# Reading a Minibinder Against an L,D-Transpeptidase Domain

The target is the L,D-TPase catalytic domain-containing protein from Fibrobacter. Enzymes of this family form cross-links in the bacterial cell wall.

Target sequence: MKLSRILLLVLTFLLFSCSSEKAPPKAMLTSPIDNILVEKAKRQMHLRNGDVVVKSYRISLGKNPVGAKVKSGDNKTPEGNYTIERHNPKSIFHLSLRISYPNAEQIKAAKEGNYEPGGDIMIHGYPNKIPAFLFKFWHKWKDWTAGCIAVTNDEIEEIYDAVKDGTPITIKP

The binder is a minibinder of 66 residues, built mostly from helices.

Starting binder sequence: DMLEAVEAGDYSPAQKKFVRVLDYYQRNKERMGPEERRRTERRLQRAFDEAADLFTWGDLERLFPN

Predicted starting complex, target first:
């Protein structure tokens, strides 16, 4: 009676916990998106309508996440004000949106300093041919990109559909 | 083929191990029973954890094209 009652309560709790882990439905955003705010220190990206946050995502950054990207190979994620330049449905990372890094000032500084500023900074999902389950721990706990902003595959699908080319994106420290 | 590319290229033992285990998993996962699949997925996770930081962006494009 004593042990079997405790075991039954534990099993009931586990069943309720499993039920409550139902995956959220693929969100249909309830408001138009006209800007994106990235907070690097918080590892958050916000899709906004004006100043109203419509949806937030946990993100992974470049492997060297402190400080703004300056040059190719620094593994840093850019900071500053950019735009979404292009949707790519054939990305090696499921889907991607290109960010307008480097800007004209950054290109000029790189020429004057005789270094490469880098490029191809994107918001994207996971690599296509690597099973997504391998990234569960890595995405939750690690900044694993070369400077891009990573979300889950379901999340990039939502962002891809909601965000238009030309949308401003602000990337804060 | 990702296996041919990794074996031919200048990759570390950990990178080659990951690609070998990944190739095995992808070719065989549909005919594995649930227990074998879980064991293989754990082996694949360990190989990934050892190797993932060693890959560059260029490596990913070369080994895992769209």
């Amino acid at each position: 009676m004593k042990l079997s009652r405790i075991l039954l309560l534990v099993l009931t709790f586990l069943l309720f916990s499993c039920s409550s882990e139902k995956a959220p439905p693929k969100a249909m955003l309830t408001s138009p998106i006209d800007n994106i705010l990235v907070e690097k220190a918080k590892r958050q990206m916000h899709l906004r309508n004006g100043d109203v946050v419509v949806k937030s995502y946990r993100i992974s950054l470049g492997k060297n996440p402190v400080g703004a990207k300056v040059k190719s190979g620094d593994n840093k994620t850019p900071e500053g004000n950019y735009t979404i330049e292009r949707h790519n449905p054939k990305s090696i990372f499921h889907l991607s949106l290109r960010i307008s890094y480097p800007n004209a000032e950054q290109i000029k500084a790189a020429k004057e300093g005789n270094y490469e500023p880098g490029g191809d900074i994107m918001i994207h999902g996971y690599p296509n041919k690597i099973p997504a389950f391998l990234f569960k721990f890595w995405h939750k706990w690690k900044d694993w990109t070369a400077g891009c902003i990573a979300v889950t595959n379901d999340e990039i699908e939502e962002i891809y559909d909601a965000v238009k080319d030309g949308t401003p994106i602000t990337i804060k420290p | 083929d990702m296996l041919e590319a990794v074996e031919a290229g200048d990759y570390s033992p950990a990178q080659k191990k990951f690609v070998r285990v990944l190739d095995y998993y992808q070719r065989n996962k549909e005919r594995m029973g649930p227990e074998e699949r879980r064991r293989t997925e754990r082996r694949l996770q360990r190989a990934f954890d050892e190797a993932a930081d060693l890959f560059t962006w260029g490596d990913l494009e070369r080994l895992f094209p769209n």

The starting design lays two of its helices, 2 and 3, along a greasy stretch of the target. From helix 2, binder F18 rests on target I130 and L134, while L22 and Y25 cover P131. From helix 3, binder L44, Q45 and F48 meet L134, with F48 also reaching F135 and W138. Nearby, D49 hydrogen-bonds to W138 and A52 lies against it. Helix 4 brings W57 and L60 to target F93, and at the chain's end N66 hydrogen-bonds to N128 and to the backbone of K90 and S91.

Structures and binding outcomes alike are computed, the latter from a predictive model's view of each mutant's interface, and none is measured.

Each mutant below is compared with the baseline, the best design so far. A swap is carried forward only when the mutant becomes the new baseline.

## L to E at position 54

Given the swap of L to E at position 54, the mutant is expected to do about as well as the baseline in binding the target. The baseline stays as it is. Position 54 lies in helix 3 of the binder, and neither the leucine nor the glutamate makes a steady contact with the target. Even a change from greasy to charged seems to matter little here, probably because the side chain is away from the interface.

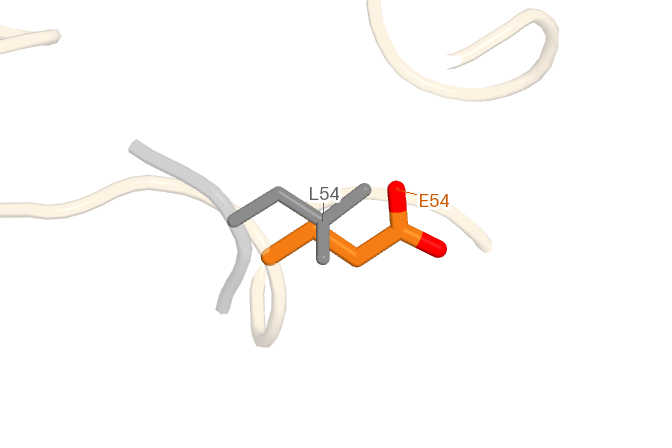
L to E at position 54, with the old side chain gray and the new one orange; target residues are blue in these close-ups, but none is near enough to be drawn here. In every panel, a dashed line is a polar contact in that particular model; a bond that most other predictions lack is treated as absent in the text.

## N to Q at position 66

Against the baseline, N to Q at position 66 is predicted to leave a binder of about the same strength, so the swap is not carried forward. This is the binder's last residue. Asparagine hydrogen-bonds to target N128 and to the backbone of K90 and S91, and packs against I92. Glutamine keeps the hydrogen bond to the backbone of K90 and touches K90 and S91, but gives up the rest. Both side chains end in an amide, which may be why the longer one is tolerated.

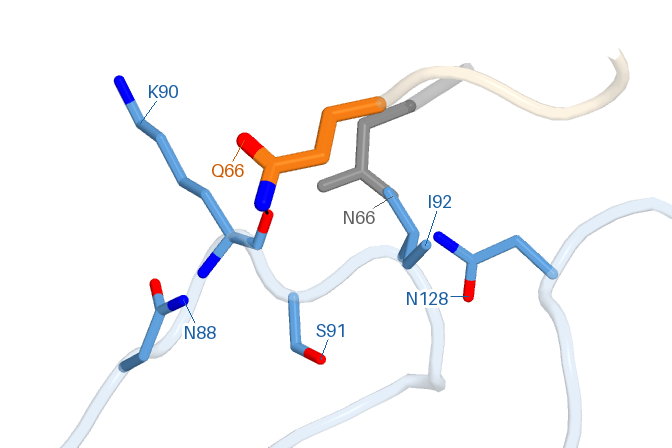
N to Q at position 66, drawn with target residues N88, K90, S91, I92 and N128.

## L to Y at position 60

Note that L to Y at position 60, in helix 4, is expected to strengthen the complex with the target by a large margin. The mutant becomes the new baseline. Leucine touches only target F93. Tyrosine keeps that contact, adds I92 and P127, and hydrogen-bonds to the backbone of I92 and N128. Elsewhere, N66 loses its hydrogen bond to the backbone of S91. The likely gain is a side chain that offers both an aromatic face and a polar hydroxyl to a surface that can use both.

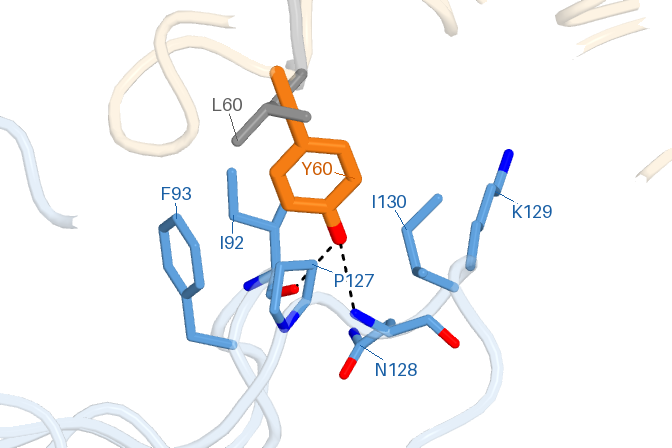
L to Y at position 60, drawn with target residues I92, F93, P127, N128, K129 and I130.

## Q to M at position 45

Given Q to M at position 45, in helix 3, the mutant is expected to fall far short of the baseline in binding the target. The baseline keeps its glutamine, which packs on target L134. Methionine touches L134 as well as F133 and F137, and binder residues W57 and Y60 pick up contacts with C148 and I130. More greasy contact thus comes with a much poorer prediction. One inference is that the polar amide matters at this position.

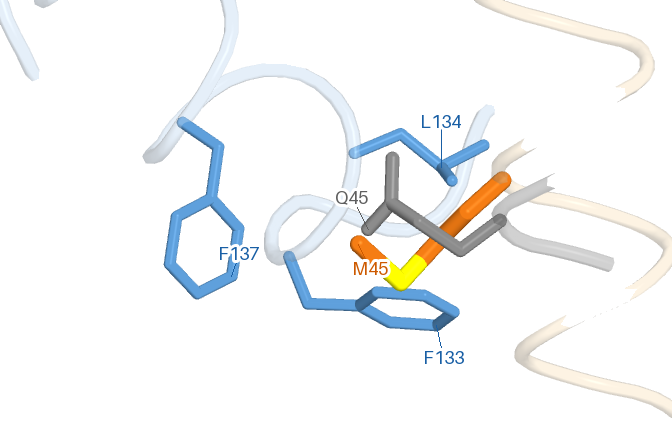
Q to M at position 45, drawn with target residues F133, L134 and F137.

## F to M at position 18

Against the baseline, F to M at position 18 is predicted to leave a plainly poorer binder, and the swap is dropped. In helix 2, the phenylalanine packs on target I130 and L134. Methionine is also greasy, yet it makes no steady contact with the target. The aromatic ring is probably what fills this spot, and a flexible, unbranched chain does not replace it.

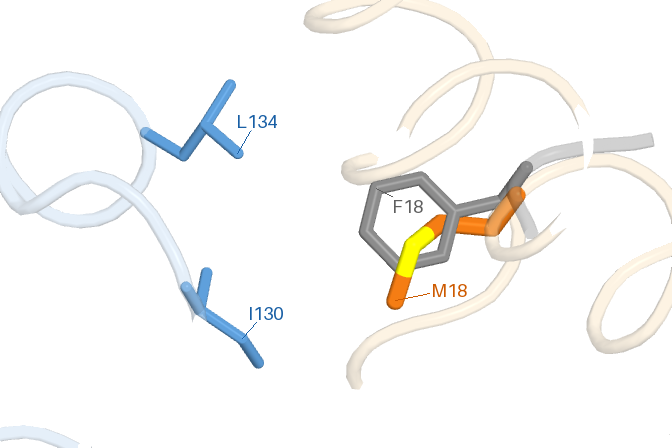
F to M at position 18, drawn with target residues I130 and L134.

## F to I at position 64

Note that F to I at position 64 is expected to leave the strength of the complex about unchanged. The baseline stands. This residue sits in the loop that follows helix 4, where phenylalanine packs on target K129. Isoleucine does the same, and binder Y60 gains a contact with K129. A greasy side chain without a ring seems to serve well enough here.

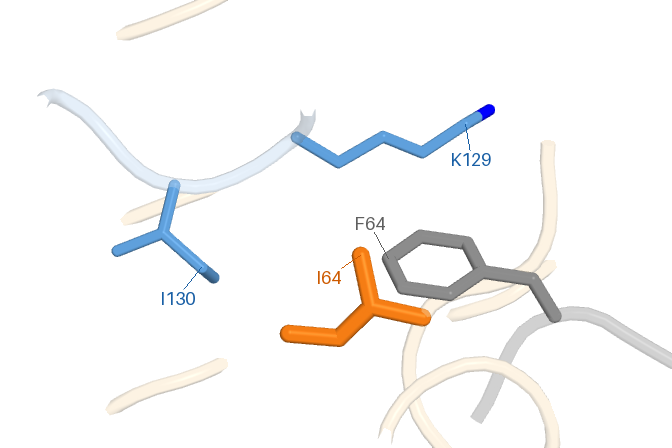
F to I at position 64, with the old binder laid onto the new pose and target residues K129 and I130 drawn.

## F to W at position 64

Given F to W at the same position, 64, the mutant is expected to roughly equal the baseline in binding the target, and it is not carried forward. Tryptophan keeps the contact with target K129 and adds I130. Binder Y60 also gains I130, while F18 loses it. The contacts are reshuffled around I130 rather than clearly improved, which fits the level result.

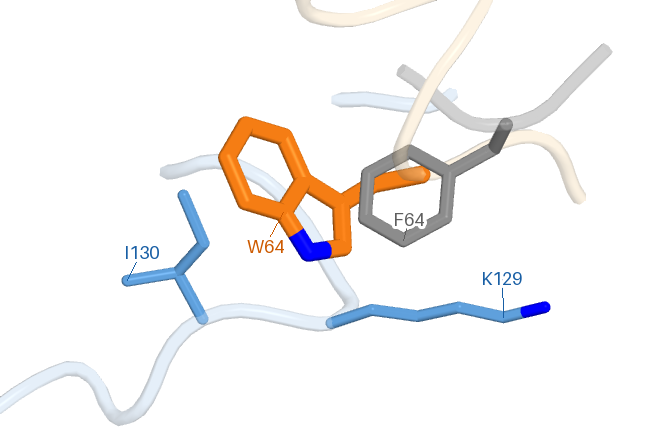
F to W at position 64, drawn with target residues K129 and I130.

## W to Q at position 57

Against the baseline, W to Q at position 57, in helix 4, is predicted to leave a better binder. The baseline now carries Q57 along with Y60. The tryptophan packs on target I130, F135 and W144, whereas glutamine touches only F93. Elsewhere, Y60 gains a contact with I130, and N66 regains its hydrogen bond to the backbone of S91. Losing a large aromatic would not usually be expected to help. A smaller side chain may let its neighbors settle better, but the contacts do not prove it.

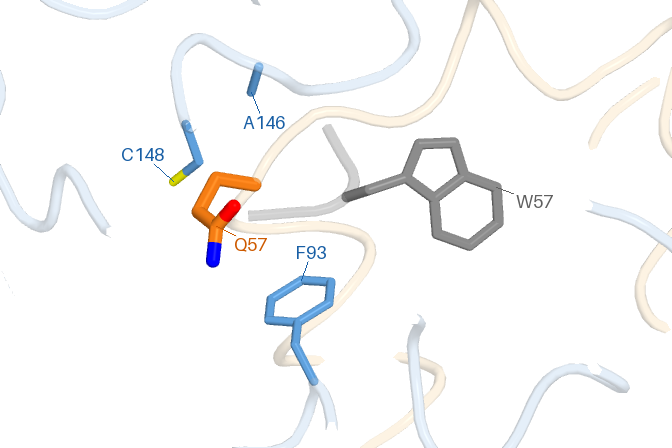
W to Q at position 57, with the old binder laid onto the new pose and target residues F93, A146 and C148 drawn.

## G to S at position 33

Note that G to S at position 33 is expected to leave the complex with the target about as strong as before. The baseline keeps its glycine. The position lies in a binder loop, and neither residue makes a steady contact with the target. A small polar side chain added there probably has nothing to help or disturb.

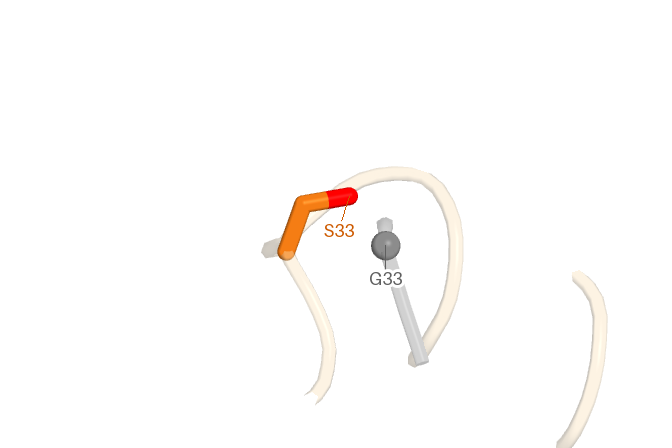
G to S at position 33, where no target residue is near enough to be drawn.

## Q to R at position 45

Given Q to R at position 45, the mutant is expected to fall plainly short of the baseline in binding the target, so glutamine stays. In this baseline, Q45 hydrogen-bonds to the backbone of target L134 and packs on the same residue. Arginine still packs on L134 and adds F137, but its hydrogen bond goes to the backbone of F133 instead. The backbone hydrogen bond from binder P65 to K129 is also lost. Since arginine is polar too, polarity alone does not seem to be enough; its length and charge may suit this greasy surface less well.

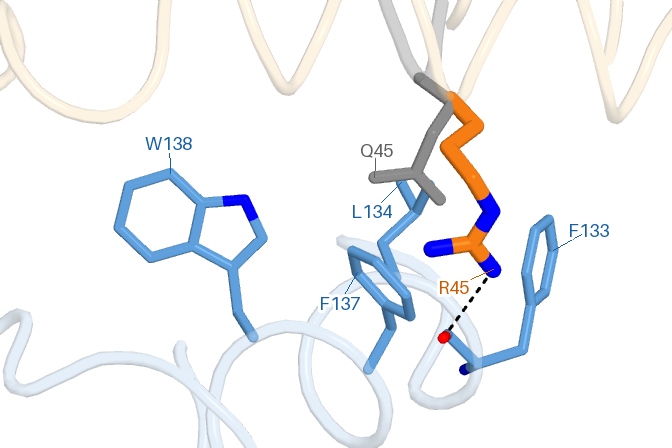
Q to R at position 45, drawn with target residues F133, L134, F137 and W138.

## N to S at position 66

Against the baseline, N to S at position 66 is predicted to leave a plainly poorer binder. The asparagine remains. It hydrogen-bonds to target N128 and to the backbone of K90 and S91, and packs on I92. Serine has only marginal contact with these residues, and the backbone hydrogen bond from P65 to K129 disappears. Serine is polar but short, so size is a likely part of the problem.

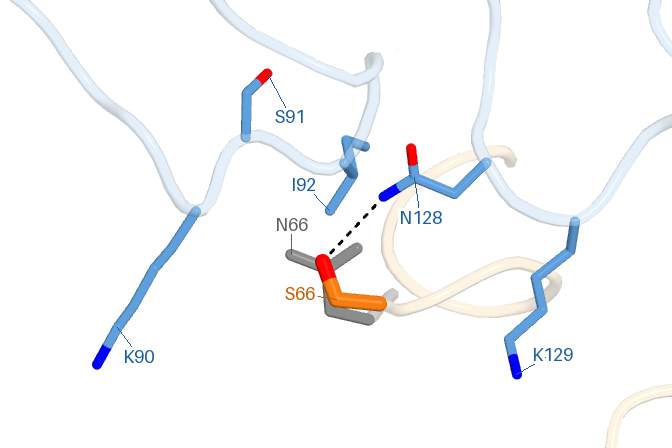
N to S at position 66, drawn with target residues K90, S91, I92, N128 and K129.

## A to I at position 52

Note that A to I at position 52, in helix 3, is expected to weaken the complex with the target severely. The baseline keeps its alanine, which packs on target W138. With isoleucine the predicted placement is too uncertain for its contacts to be read. The added bulk beside a large tryptophan is a reasonable suspect, though no contact confirms it.

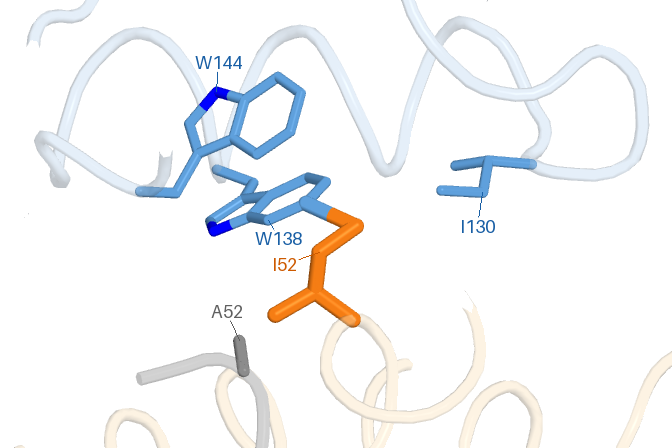
A to I at position 52, drawn with target residues I130, W138 and W144.

## A to P at position 52

Given A to P at position 52, the mutant is expected to fall far short of the baseline in binding the target, and the swap is dropped. Proline makes no steady contact with the target, so the packing on W138 is gone. Neighbors suffer too: D53 loses W138, the backbone of F55 loses its hydrogen bond to K63, and Y60 loses I130. Proline fits poorly within a helix, which may explain why the damage spreads.

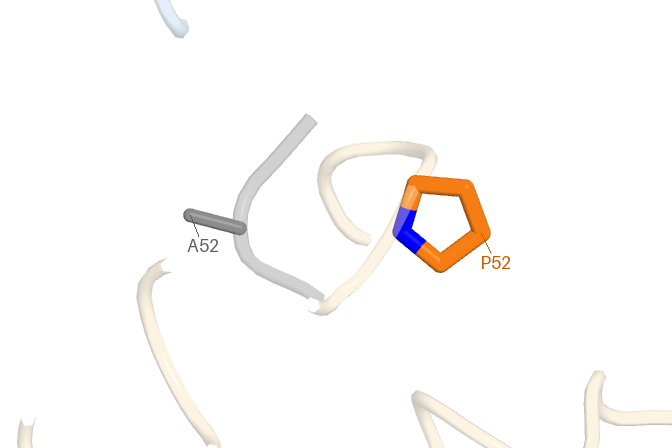
A to P at position 52, with the old binder laid onto the new pose and no target residue near enough to be drawn.

## A to V at position 52

Against the baseline, A to V at position 52 is predicted to leave a far poorer binder. Alanine stays in place against target W138. Valine is smaller than isoleucine, yet here too the model cannot settle the complex with confidence, so there are no new contacts to interpret. The result is consistent with a position that has little room for extra bulk.

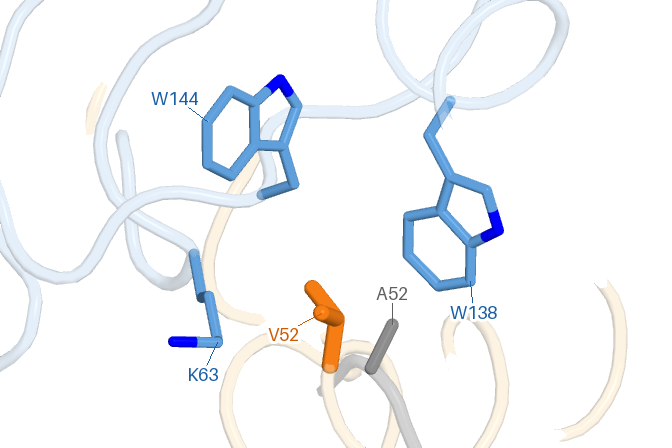
A to V at position 52, with the mutant laid onto the baseline's pose and target residues K63, W138 and W144 drawn.

## N to I at position 66

Note that N to I at position 66 is expected to weaken the complex with the target by a large margin. The baseline keeps asparagine and its hydrogen bonds to target N128 and the backbone of K90 and S91. Isoleucine cannot form side-chain hydrogen bonds, which is the likeliest reason for the fall. The mutant's pose is itself in doubt, so its contacts offer no further help.

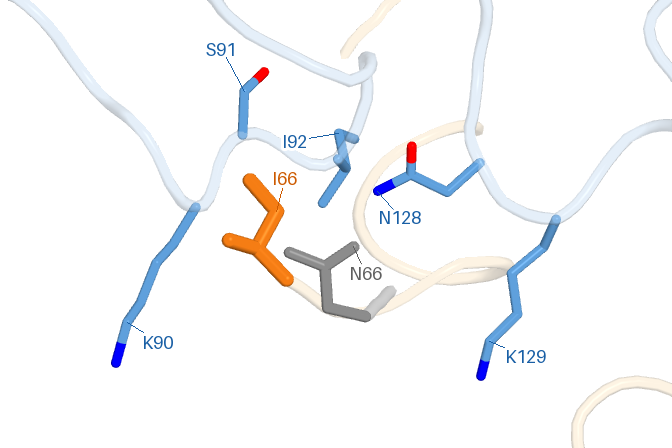
N to I at position 66, with the mutant laid onto the baseline's pose and target residues K90, S91, I92, N128 and K129 drawn.

## F to Y at position 64

Given F to Y at position 64, the mutant is expected to fall far short of the baseline in binding the target. Phenylalanine stays. Both side chains pack on target K129 and I130, so the local contacts do not explain the drop. The losses lie elsewhere in the binder: Q45 no longer hydrogen-bonds to the backbone of L134, D49 loses its hydrogen bond to W138, and P65 loses its backbone hydrogen bond to K129. The added hydroxyl may be unwelcome, but how it would cause these losses is unclear.

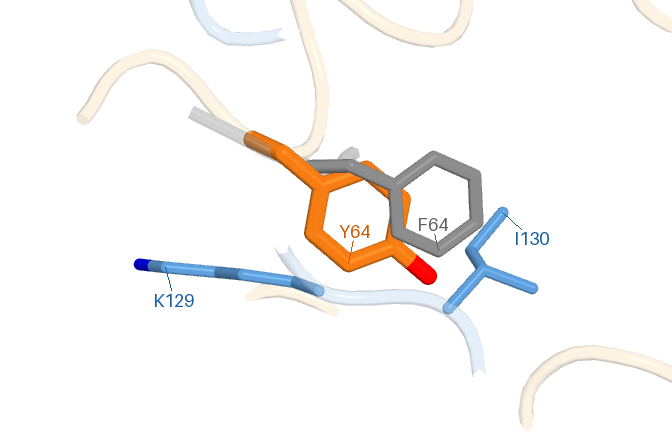
F to Y at position 64, drawn with target residues K129 and I130.

## Y to F at position 60

Against the baseline, Y to F at position 60 is predicted to leave a plainly poorer binder, so tyrosine is kept. Both rings pack on target F93, P127 and I130. The recorded change is at N66, which loses its hydrogen bond to the backbone of S91. Phenylalanine differs from tyrosine only in lacking the hydroxyl, so that polar group probably contributes, even though this baseline shows no hydrogen bond from it to the target.

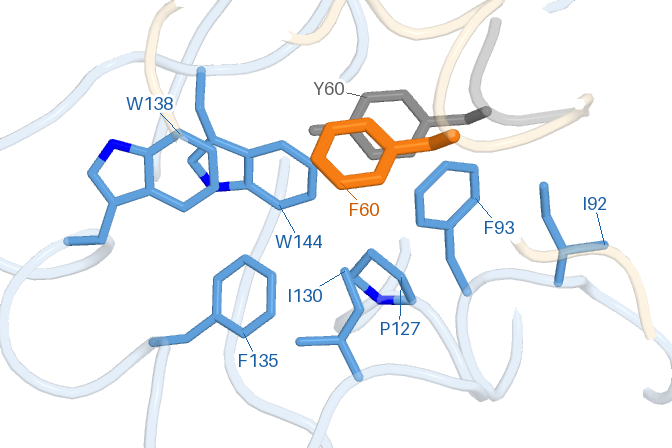
Y to F at position 60, drawn with target residues I92, F93, P127, I130, F135, W138 and W144.

## L to F at position 44

Note that L to F at position 44, in helix 3, is expected to weaken the complex with the target greatly. Leucine remains in the baseline, packed on target L134. Phenylalanine keeps that contact and adds P131 and F133, yet the prediction is much poorer. The larger ring may crowd a closely packed area, though the contacts themselves do not show this.

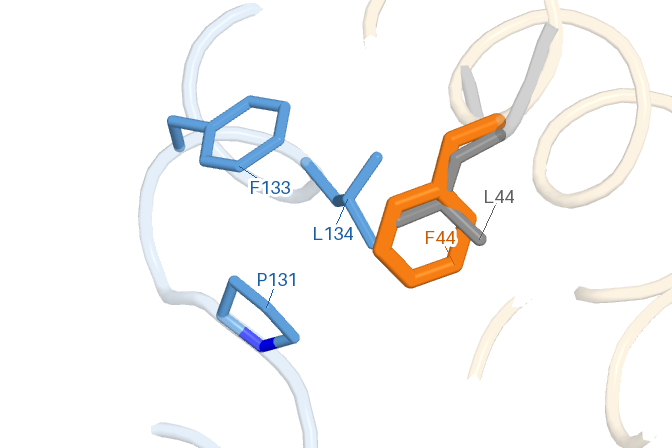
L to F at position 44, drawn with target residues P131, F133 and L134.

## D to G at position 53

Given D to G at position 53, in helix 3, the mutant is expected to surpass the baseline in binding the target, and it becomes the new baseline. Aspartate packs on target W138, while glycine has only slight contact with W138 and K63. Binder Y60 trades I130 for W144. The swap may help by removing a charged side chain from beside an aromatic one, but the contacts leave the cause open.

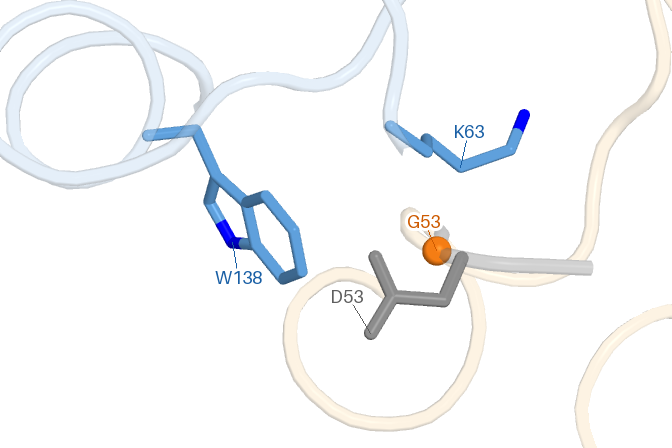
D to G at position 53, drawn with target residues K63 and W138.

## The final design

The best design overall is this last baseline, which combines L to Y at position 60, W to Q at position 57 and D to G at position 53. It is predicted to bind far better than the starting design, and its modelled interface is confident.

Final binder sequence: DMLEAVEAGDYSPAQKKFVRVLDYYQRNKERMGPEERRRTERRLQRAFDEAAGLFTQGDYERLFPN

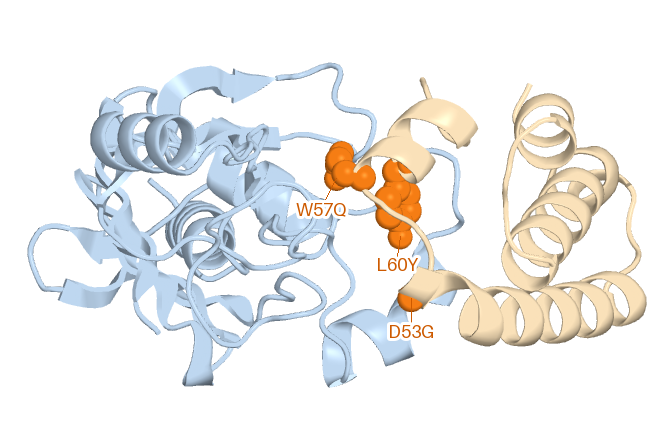
The whole final complex, with the target pale blue, the binder pale orange and the side chains that differ from the start shown as orange spheres.

## What this target wants from a binder

The predictions favor a binder that covers the target's greasy stretch from I130 to W138 with well-sized side chains and places polar groups at chosen points around it. At position 18 they favor phenylalanine over methionine, and at position 44 leucine over phenylalanine. Greasy character is therefore not enough; the size and shape of the side chain count too.

Position 60 favors tyrosine. Leucine is predicted to be far poorer and phenylalanine plainly poorer, which points to a ring and a hydroxyl together. At position 45 the neutral amide of glutamine is preferred to both greasy methionine and charged arginine, although each of those touches more of the target's side chains.

At position 66 an amide suits the target's K90, S91 and N128. Asparagine is the safe choice. Glutamine holds level, though it was tried only in the starting design, while serine and isoleucine lose ground. Position 52 calls for alanine beside W138, and every replacement tried there is predicted to be much worse.

Position 64 accepts phenylalanine, isoleucine or tryptophan in an earlier baseline, but tyrosine fares badly in a later one. Glutamine at position 57 and glycine at position 53 are both favored over the original residues, though each rests on a single comparison and the reasons remain uncertain. Positions 54 and 33, away from the target, appear free to vary.

What to avoid, then, is bulk beside W138, a proline in helix 3, a greasy end to the chain, and the assumption that more contact means better binding. Several mutants here gain contacts and are still predicted to bind worse, while two of the favored swaps replace a larger side chain with a smaller one.